Substitutions in a nanobody directed at an ApeI dehydratase-like protein

A tryptophan, its broad indole ring borne on a helix, is the most distinctive residue of the site studied here, on an ApeI dehydratase-like domain-containing protein from Alteromonadaceae. Every structure is predicted, and every binding outcome is inferred from those models without measurement.

Target sequence: MTDIHALKALFNAQEGPDITAIKMDEASAEITLKVSEDLAWFDGHFPDHKVLPGVVQIDWAGKLAKALFISDSRFHQLTNIKFKTMVMPGAQMQLTLNHNADKGSVSFHFSNETDSFSTGSFKFSAS

Starting nanobody: QLQLVETGGGLVKPGGSLRLSCVVSGFTYSLYVDAWVRQAPGKELEWVSSILPEYGYTYYEDSVKGRFTISTDNAKNTLYLQMSSLKPEDTAVYYCARGISGGFDDPGAFDHWGQGTQVTVSS

A model of the two together, with the target as the first chain:
């Protein structure tokens, strides 16, 4: 079983996802997480406009993708980035990661049962 | 207070090269996106390129792929745009910007802006 505590340790508690479950195989992972209402990313903006920034979604996906599938490679480029639905404080989501070793990429998709929040791909190369 | 200052603009012939610099000073976030955005005379702001400096992730608007390179020098707190194979259509005021809200390719997502530097590509 993948160690959820090790994955949580990738993030500062006030900046990272609240990871509650993971299901994975050799080339894919589904990570269940909650966007805590207390995250530092929600500070400093008007109270009625708080959304999880797109750059934070990319950071969460990138760190998890690297930890799970990429041991000694650099992410070189982001491609096909789309933000479809705003992620609000308190949201519960799944992060789906798919590793394509032949193309040197990991795709990500944040979603829940009814919404797609964001998608994209990391391209990587040997370090 | 975060400040961004662009330099390196100027007049260059078609096919030429130019490197823009953006020095960033003041308070910064633990995670942010830096970008170049341009505005041609009489046109809307057009996103050019973005970088997530902590990880070196880069991406580009289609018309500049292969010609422009975004990079950073964290030791100097400086963002760069290396432009090559310049075309008259690249003539614009180029702004550097930093943000954390929203997407990476929407000028409205950037919270902090420089004053811009003029790039003119003409014979």
């Amino acid at each position: 079983m993948t160690d959820i505590h090790a994955l949580k340790a990738l993030f500062n508690a006030q900046e990272g996802p609240d990871i509650t479950a993971i299901k994975m195989d050799e080339a894919s992972a589904e990570i269940t997480l909650k966007v805590s209402e207390d995250l530092a990313w929600f500070d400093g903006h008007f109270p009625d406009h708080k959304v999880l920034p797109g750059v934070v979604q990319i950071d969460w996906a990138g760190k998890l993708a690297k930890a799970l599938f990429i041991s000694d490679s650099r992410f070189h480029q982001l491609t096909n980035i789309k933000f479809k639905t705003m992620v609000m404080p308190g949201a519960q989501m799944q992060l789906t990661l798919n590793h394509n070793a032949d193309k040197g990429s990991v795709s990500f998709h944040f979603s829940n049962e009814t919404d797609s929040f964001s998608t994209g791909s990391f391209k990587f190369s040997a370090s | 207070q975060l400040q961004l200052v662009e330099t390196g603009g100027g007049l260059v012939k078609p096919g030429g090269s130019l490197r823009l610099s953006c020095v960033v000073s003041g308070f910064t976030y633990s995670l942010y996106v830096d970008a170049w955005v341009r505005q041609a005379p009489g046109k809307e702001l057009e996103w050019v390129s973005s970088i997530l400096p902590e990880y070196g992730y880069t991406y580009y608007e289609d018309s500049v792929k292969g010609r422009f390179t975004i990079s950073t020098d964290n030791a100097k707190n400086t963002l760069y745009l290396q432009m090559s194979s310049l075309k008259p259509e690249d003539t614009a005021v180029y702004y550097c910007a930093r943000g954390i809200s929203g997407g990476f390719d929407d000028p409205g997502a950037f919270d902090h802006w420089g004053q811009g530097t003029q790039v003119t590509v003409s014979s």

Numbering is sequential along each chain and follows no antibody scheme. The target's Trp41 is accompanied by helical residues, including Val55, Val56, Ile58 and Asp59, and by strand residues from Phe75 to Leu78, plus Phe122. All substitutions are in the nanobody, whose starting sequence is the first lead.

1. S30I/L31N/Y57F/S101K is a poorer predicted binder than the current lead. In the lead, CDR1 Leu31 rests against target Trp41, Val55, Val56 and Asp59, and CDR2 Tyr57 against target Ile58, Phe75, Leu78 and Phe122. Polar asparagine may suit the first, largely apolar patch badly, but the variant has no reliable pose to show it.

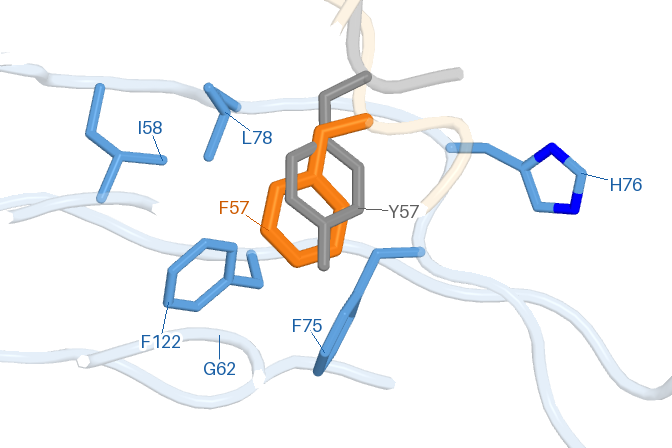
Y57F near target Phe75, Leu78 and Phe122, with the old side chain gray, the new one orange and target residues blue. Only one of the repeated predictions is pictured each time, with dashes for its possible hydrogen bonds; the text goes by what most predictions agree on, which may be fewer bonds.

2. S30Y/L31R is inferior by the score. Binder Ser30 only grazes target Glu15 and Trp41, so the likelier cost is placing a charge where Leu31 meets the target's valines. The new contacts cannot be modelled with confidence.

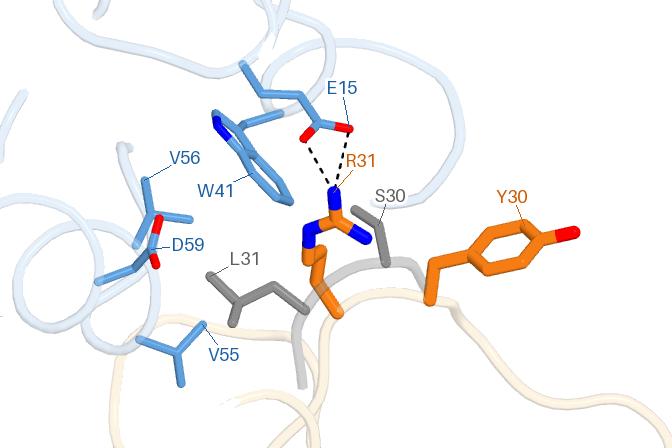
S30Y/L31R with target Glu15, Trp41, Val55, Val56 and Asp59.

3. L31F/T58F/S101Y/G103F gives a poorer predicted binder. Aromatic rings replace Leu31, Thr58, whose backbone pairs with that of target Leu78, and two small CDR3 residues that brush target Pro53 and Phe83. Crowding is plausible, although the variant's placement is uncertain.

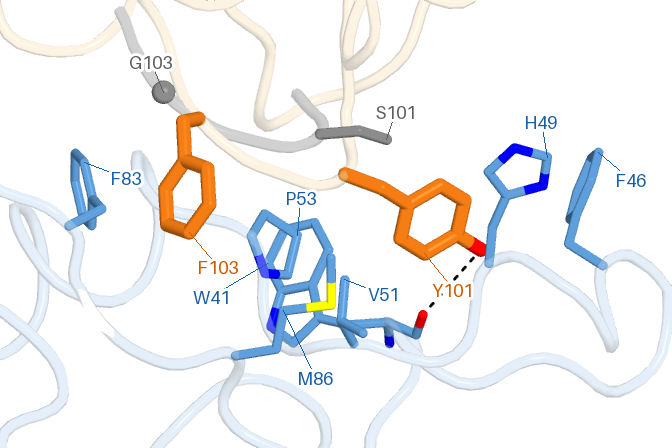
S101Y/G103F among target Phe46, Pro53, Phe83 and Met86.

4. L31Q/Y57R/G102S/F104W also proves inferior by the score. Two apolar contacts pass to strongly polar side chains, while CDR3 Phe104, which lies against target Ile58 and Phe83, grows larger. No dependable pose emerges, and the effects cannot be separated.

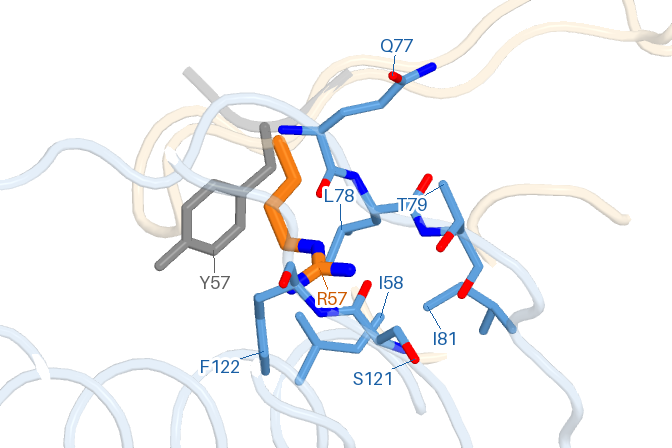
Y57R, laid onto the lead's pose, near target Ile58, Leu78 and Phe122.

5. With S30R/L31Y/I100L/G103S, predicted binding is poorer. Binder Ile100 in CDR3 normally contacts target Pro53 and Val55, sharing the latter with binder Leu31. Reshaping both side chains may spoil the fit around that valine, though the new arrangement is unresolved.

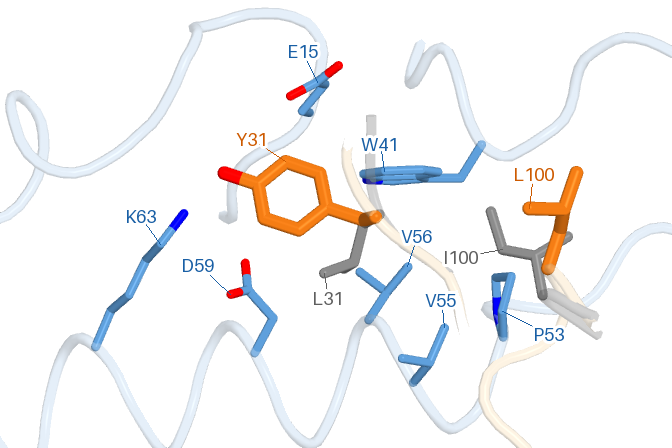
L31Y/I100L, overlaid on the lead's pose, with target Trp41, Pro53 and Val55.

6. L31H/L52D/G56S/Y57R is inferior to the current lead by the score. Binder Leu52 in CDR2 also touches target Val55, and burying an aspartate there would mean stripping water from a charge. Positions 31 and 57 change too, and no trustworthy model distinguishes these explanations.

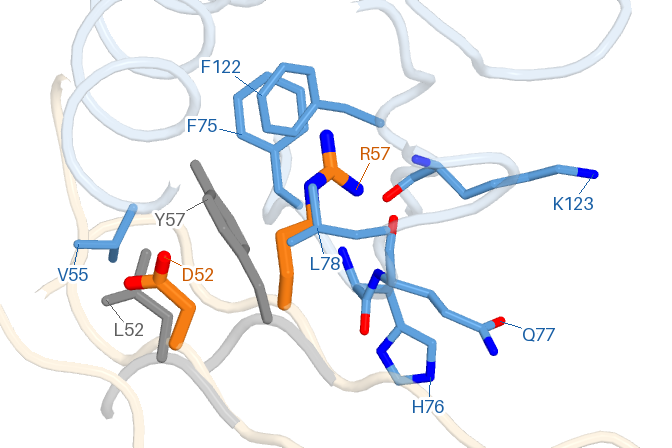
L52D/Y57R, superposed on the lead's pose, near target Val55, Phe75 and Leu78.

7. G56N/S101N is about level by the score, and the starting design remains the lead. The original residues scarcely reach target His76 and Pro53, respectively, so there may be little to lose. Where the asparagines sit is uncertain.

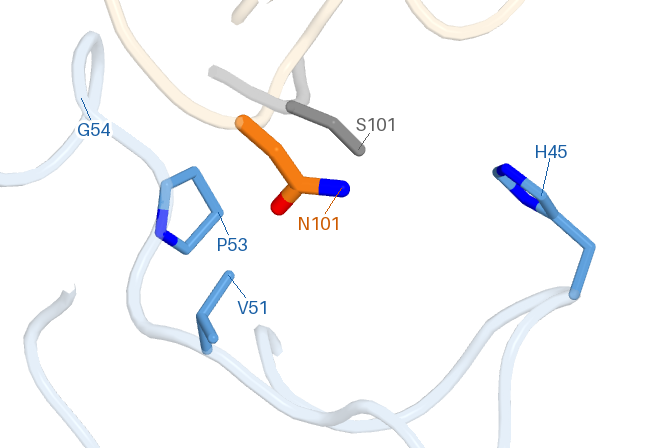
S101N near target His45, Val51, Pro53 and Gly54.

8. L31F/F104Y makes a poorer predicted binder. A flat ring may fit beside target Trp41 less well than leucine does, or the added hydroxyl may be unwelcome near target Ile58 and Phe83. Without a firm pose, both remain possible.

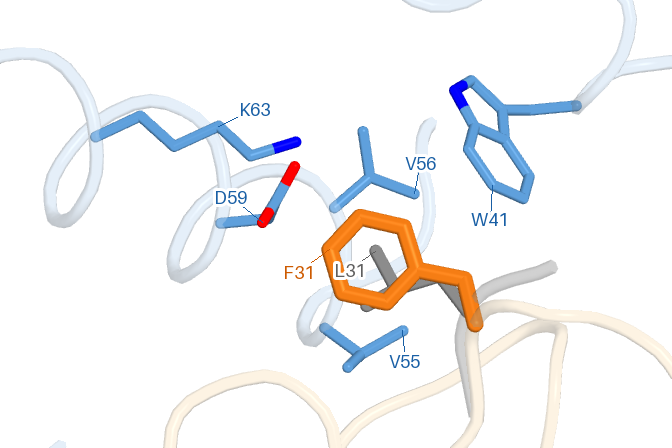
L31F, laid onto the lead's pose, beside target Trp41, Val55 and Asp59.

9. Y29P/Y57F/I100V/S101G is a far better predicted binder and becomes the current lead. Binder Pro29 meets target Trp41 and Phe46, whereas Tyr29 had no stable contact. Binder Phe57, lacking the hydroxyl, keeps target Phe75, Leu78 and Phe122 and exchanges Ile58 for His76 and Gln77. Binder Val100 retains the old packing and adds backbone hydrogen bonds to target Gly54 and Val55, perhaps helped by the flexibility of neighbouring Gly101. Elsewhere, binder Phe27 gains target His45 and Phe46, while binder Val33 and Leu52 leave target Val55. No single substitution can be given the credit.

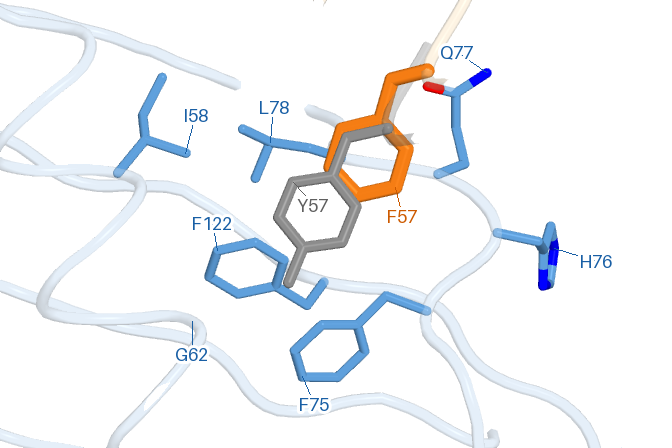
Y57F with target Ile58, Phe75, His76, Gln77, Leu78 and Phe122.

10. Y55K/Y59L is far inferior to the new lead by the score. In CDR2, Tyr55 hydrogen-bonds to the side chain and backbone of target Asp59, and Tyr59 to target Gln77 and the Leu78 backbone. Lysine could in principle pair with the aspartate, but no convincing pose results, suggesting that charge does not compensate for losing both phenol groups.

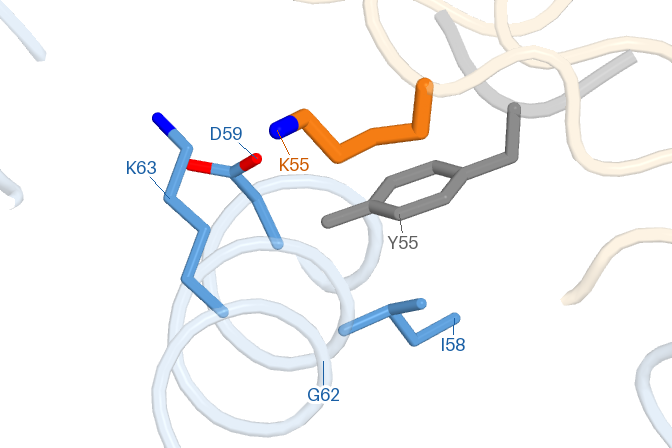
Y55K near target Ile58, Asp59, Gly62 and Lys63.

11. L31D/F57H/T58I/Y59F yields a much poorer predicted binder. Judging from the lead, since the variant cannot be placed reliably, binder Asp31 would face the like charge of target Asp59. Binder position 57 also becomes more polar, and position 59 loses its hydrogen-bonding hydroxyl.

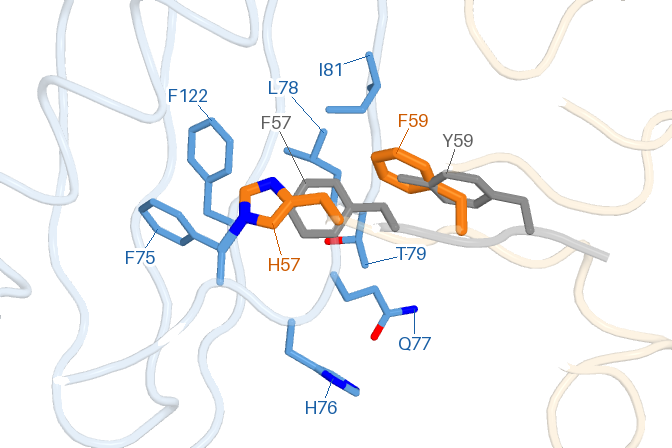
F57H/Y59F alongside target Phe75, Gln77, Leu78 and Phe122.

12. By the score, Y32N/F57W is far inferior. Binder Trp57 reaches target Ile58 and Gly62 but gives up packing against His76 and Gln77, while binder position 32 still only skims target Val55. The nanobody shifts, regaining its Val33 and Leu52 contacts but parting Phe27 from target His45 and Phe46, and Pro29 from the latter. The larger ring may be levering CDR1 away.

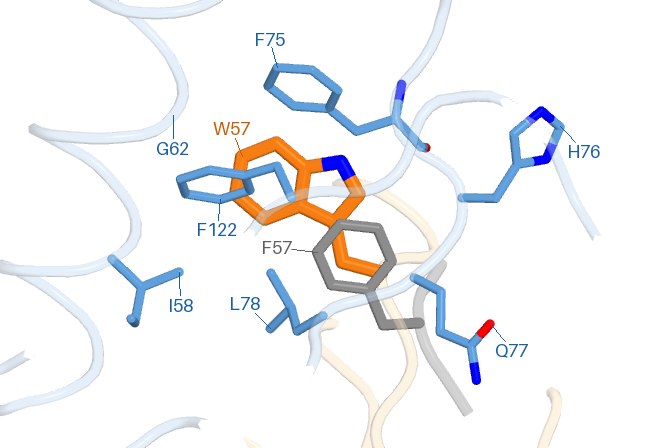
F57W among target Ile58, Gly62, Phe75, Leu78 and Phe122.

13. L31Y/F57Y is a much poorer predicted binder. It puts a bulky phenol where leucine met target Trp41 and restores a hydroxyl near target Phe75, Leu78 and Phe122. Either could disturb apolar packing, but the modelled complex is too uncertain to say which.

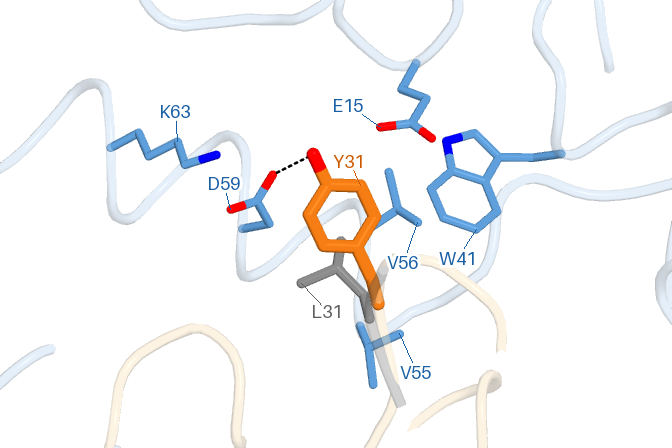
L31Y beside target Trp41, Val55, Val56 and Asp59.

14. F27I/Y32G comes out far inferior by the score. The binder loses the ring that lay against target His45 and Phe46, along with a tyrosine that hardly contacts the target but might support CDR1. No credible pose shows what replaces them.

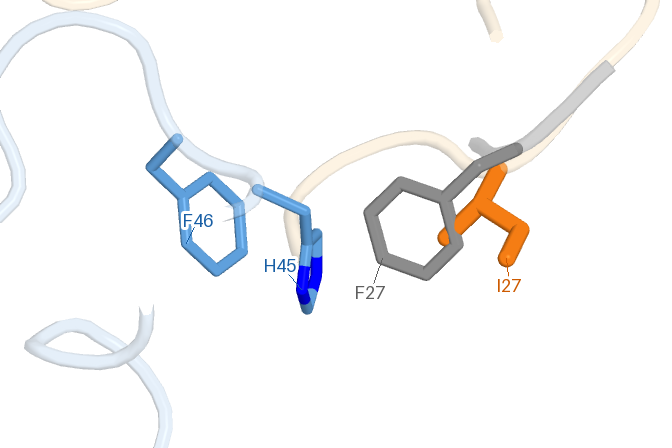
F27I, overlaid on the lead's pose, with target His45 and Phe46.

15. E54S/V100I is superior by the score and is carried forward as the current lead. Binder Glu54 lay close to target Asp59, and serine, which makes no lasting contact, plausibly relieves that repulsion. Binder Ile100 keeps the packing and backbone bonds of Val100, so those bonds do not require valine. Binder Phe104 also gains target Leu78. The two substitutions' shares are not separated.

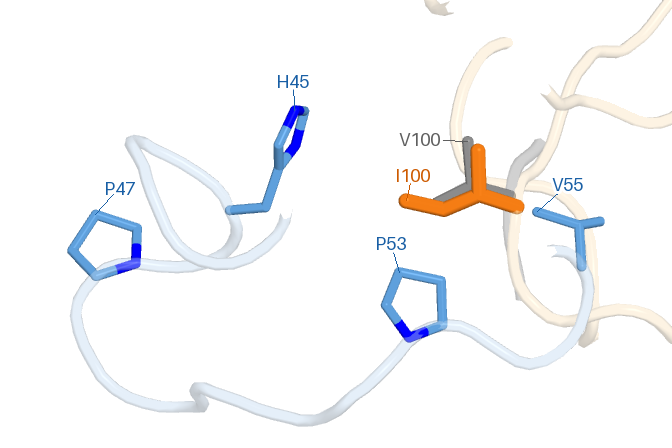
V100I near target His45, Pro47, Pro53 and Val55.

16. F57Y/I100G leaves a far poorer predicted binder, and the lead stands. Glycine removes the side chain that covered target Pro53 and Val55, while tyrosine returns a hydroxyl to the patch around target Phe75. Both may contribute, though the variant's contacts are undetermined.

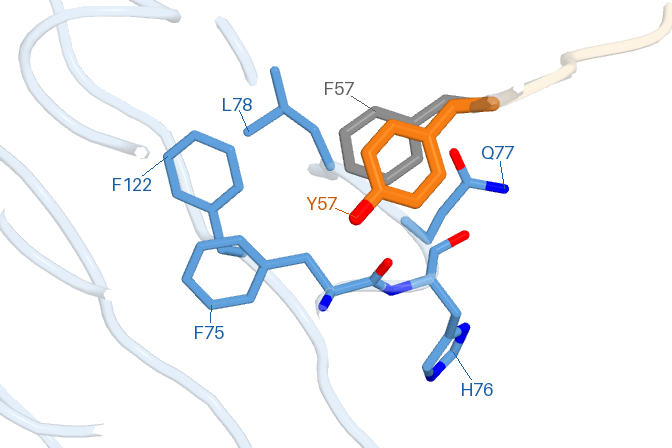
F57Y, superposed on the lead's pose, near target Phe75, Leu78 and Phe122.

The best design overall is variant 15, which carries Y29P/E54S/Y57F/S101G relative to the start. It is a far better predicted binder than the starting nanobody, with a confidently modelled interface.

Final sequence: QLQLVETGGGLVKPGGSLRLSCVVSGFTPSLYVDAWVRQAPGKELEWVSSILPSYGFTYYEDSVKGRFTISTDNAKNTLYLQMSSLKPEDTAVYYCARGIGGGFDDPGAFDHWGQGTQVTVSS

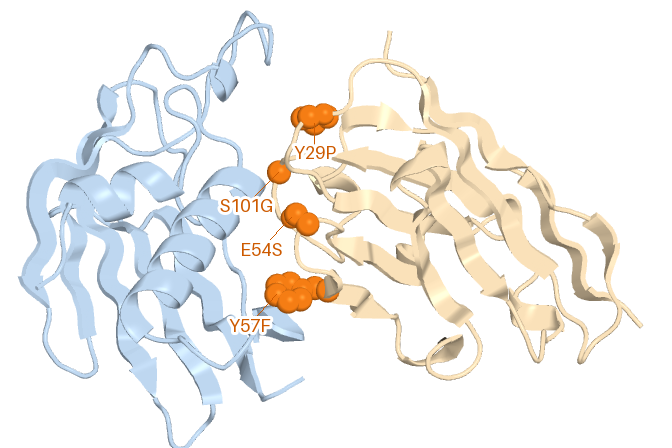
The final complex, with the target pale blue, the binder pale orange and the side chains that differ from the start as orange spheres.

The predictions favor closely fitted apolar side chains from all three binder loops. In CDR1, these are Pro29 against target Trp41 and Leu31 against target Trp41, Val55 and Val56. Every variant replacing Leu31 is inferior by the score, although none changes it alone. In CDR2, phenylalanine at 57 suits target Phe75, Leu78 and Phe122, though it does not rescue variant 1. In CDR3, isoleucine or valine at 100, followed by glycine, covers target Pro53 and Val55 and forms backbone bonds, while Phe104 meets target Ile58, Leu78 and Ile81.

Hydrogen bonds complete the modelled interface: binder Ser30 to target Glu15, binder Tyr55 to target Asp59, and binder Thr58 and Tyr59 to the target strand at Gln77 and Leu78. On the evidence of combined substitutions, the predictions disfavor polar or aromatic residues at binder position 31, a larger or more polar side chain at 57, an acid at 54, glycine at 100, and loss of the two hydrogen-bonding tyrosines. They also disfavor replacing binder Phe27 and Tyr32 together, even though neither is among the final design's main contacts.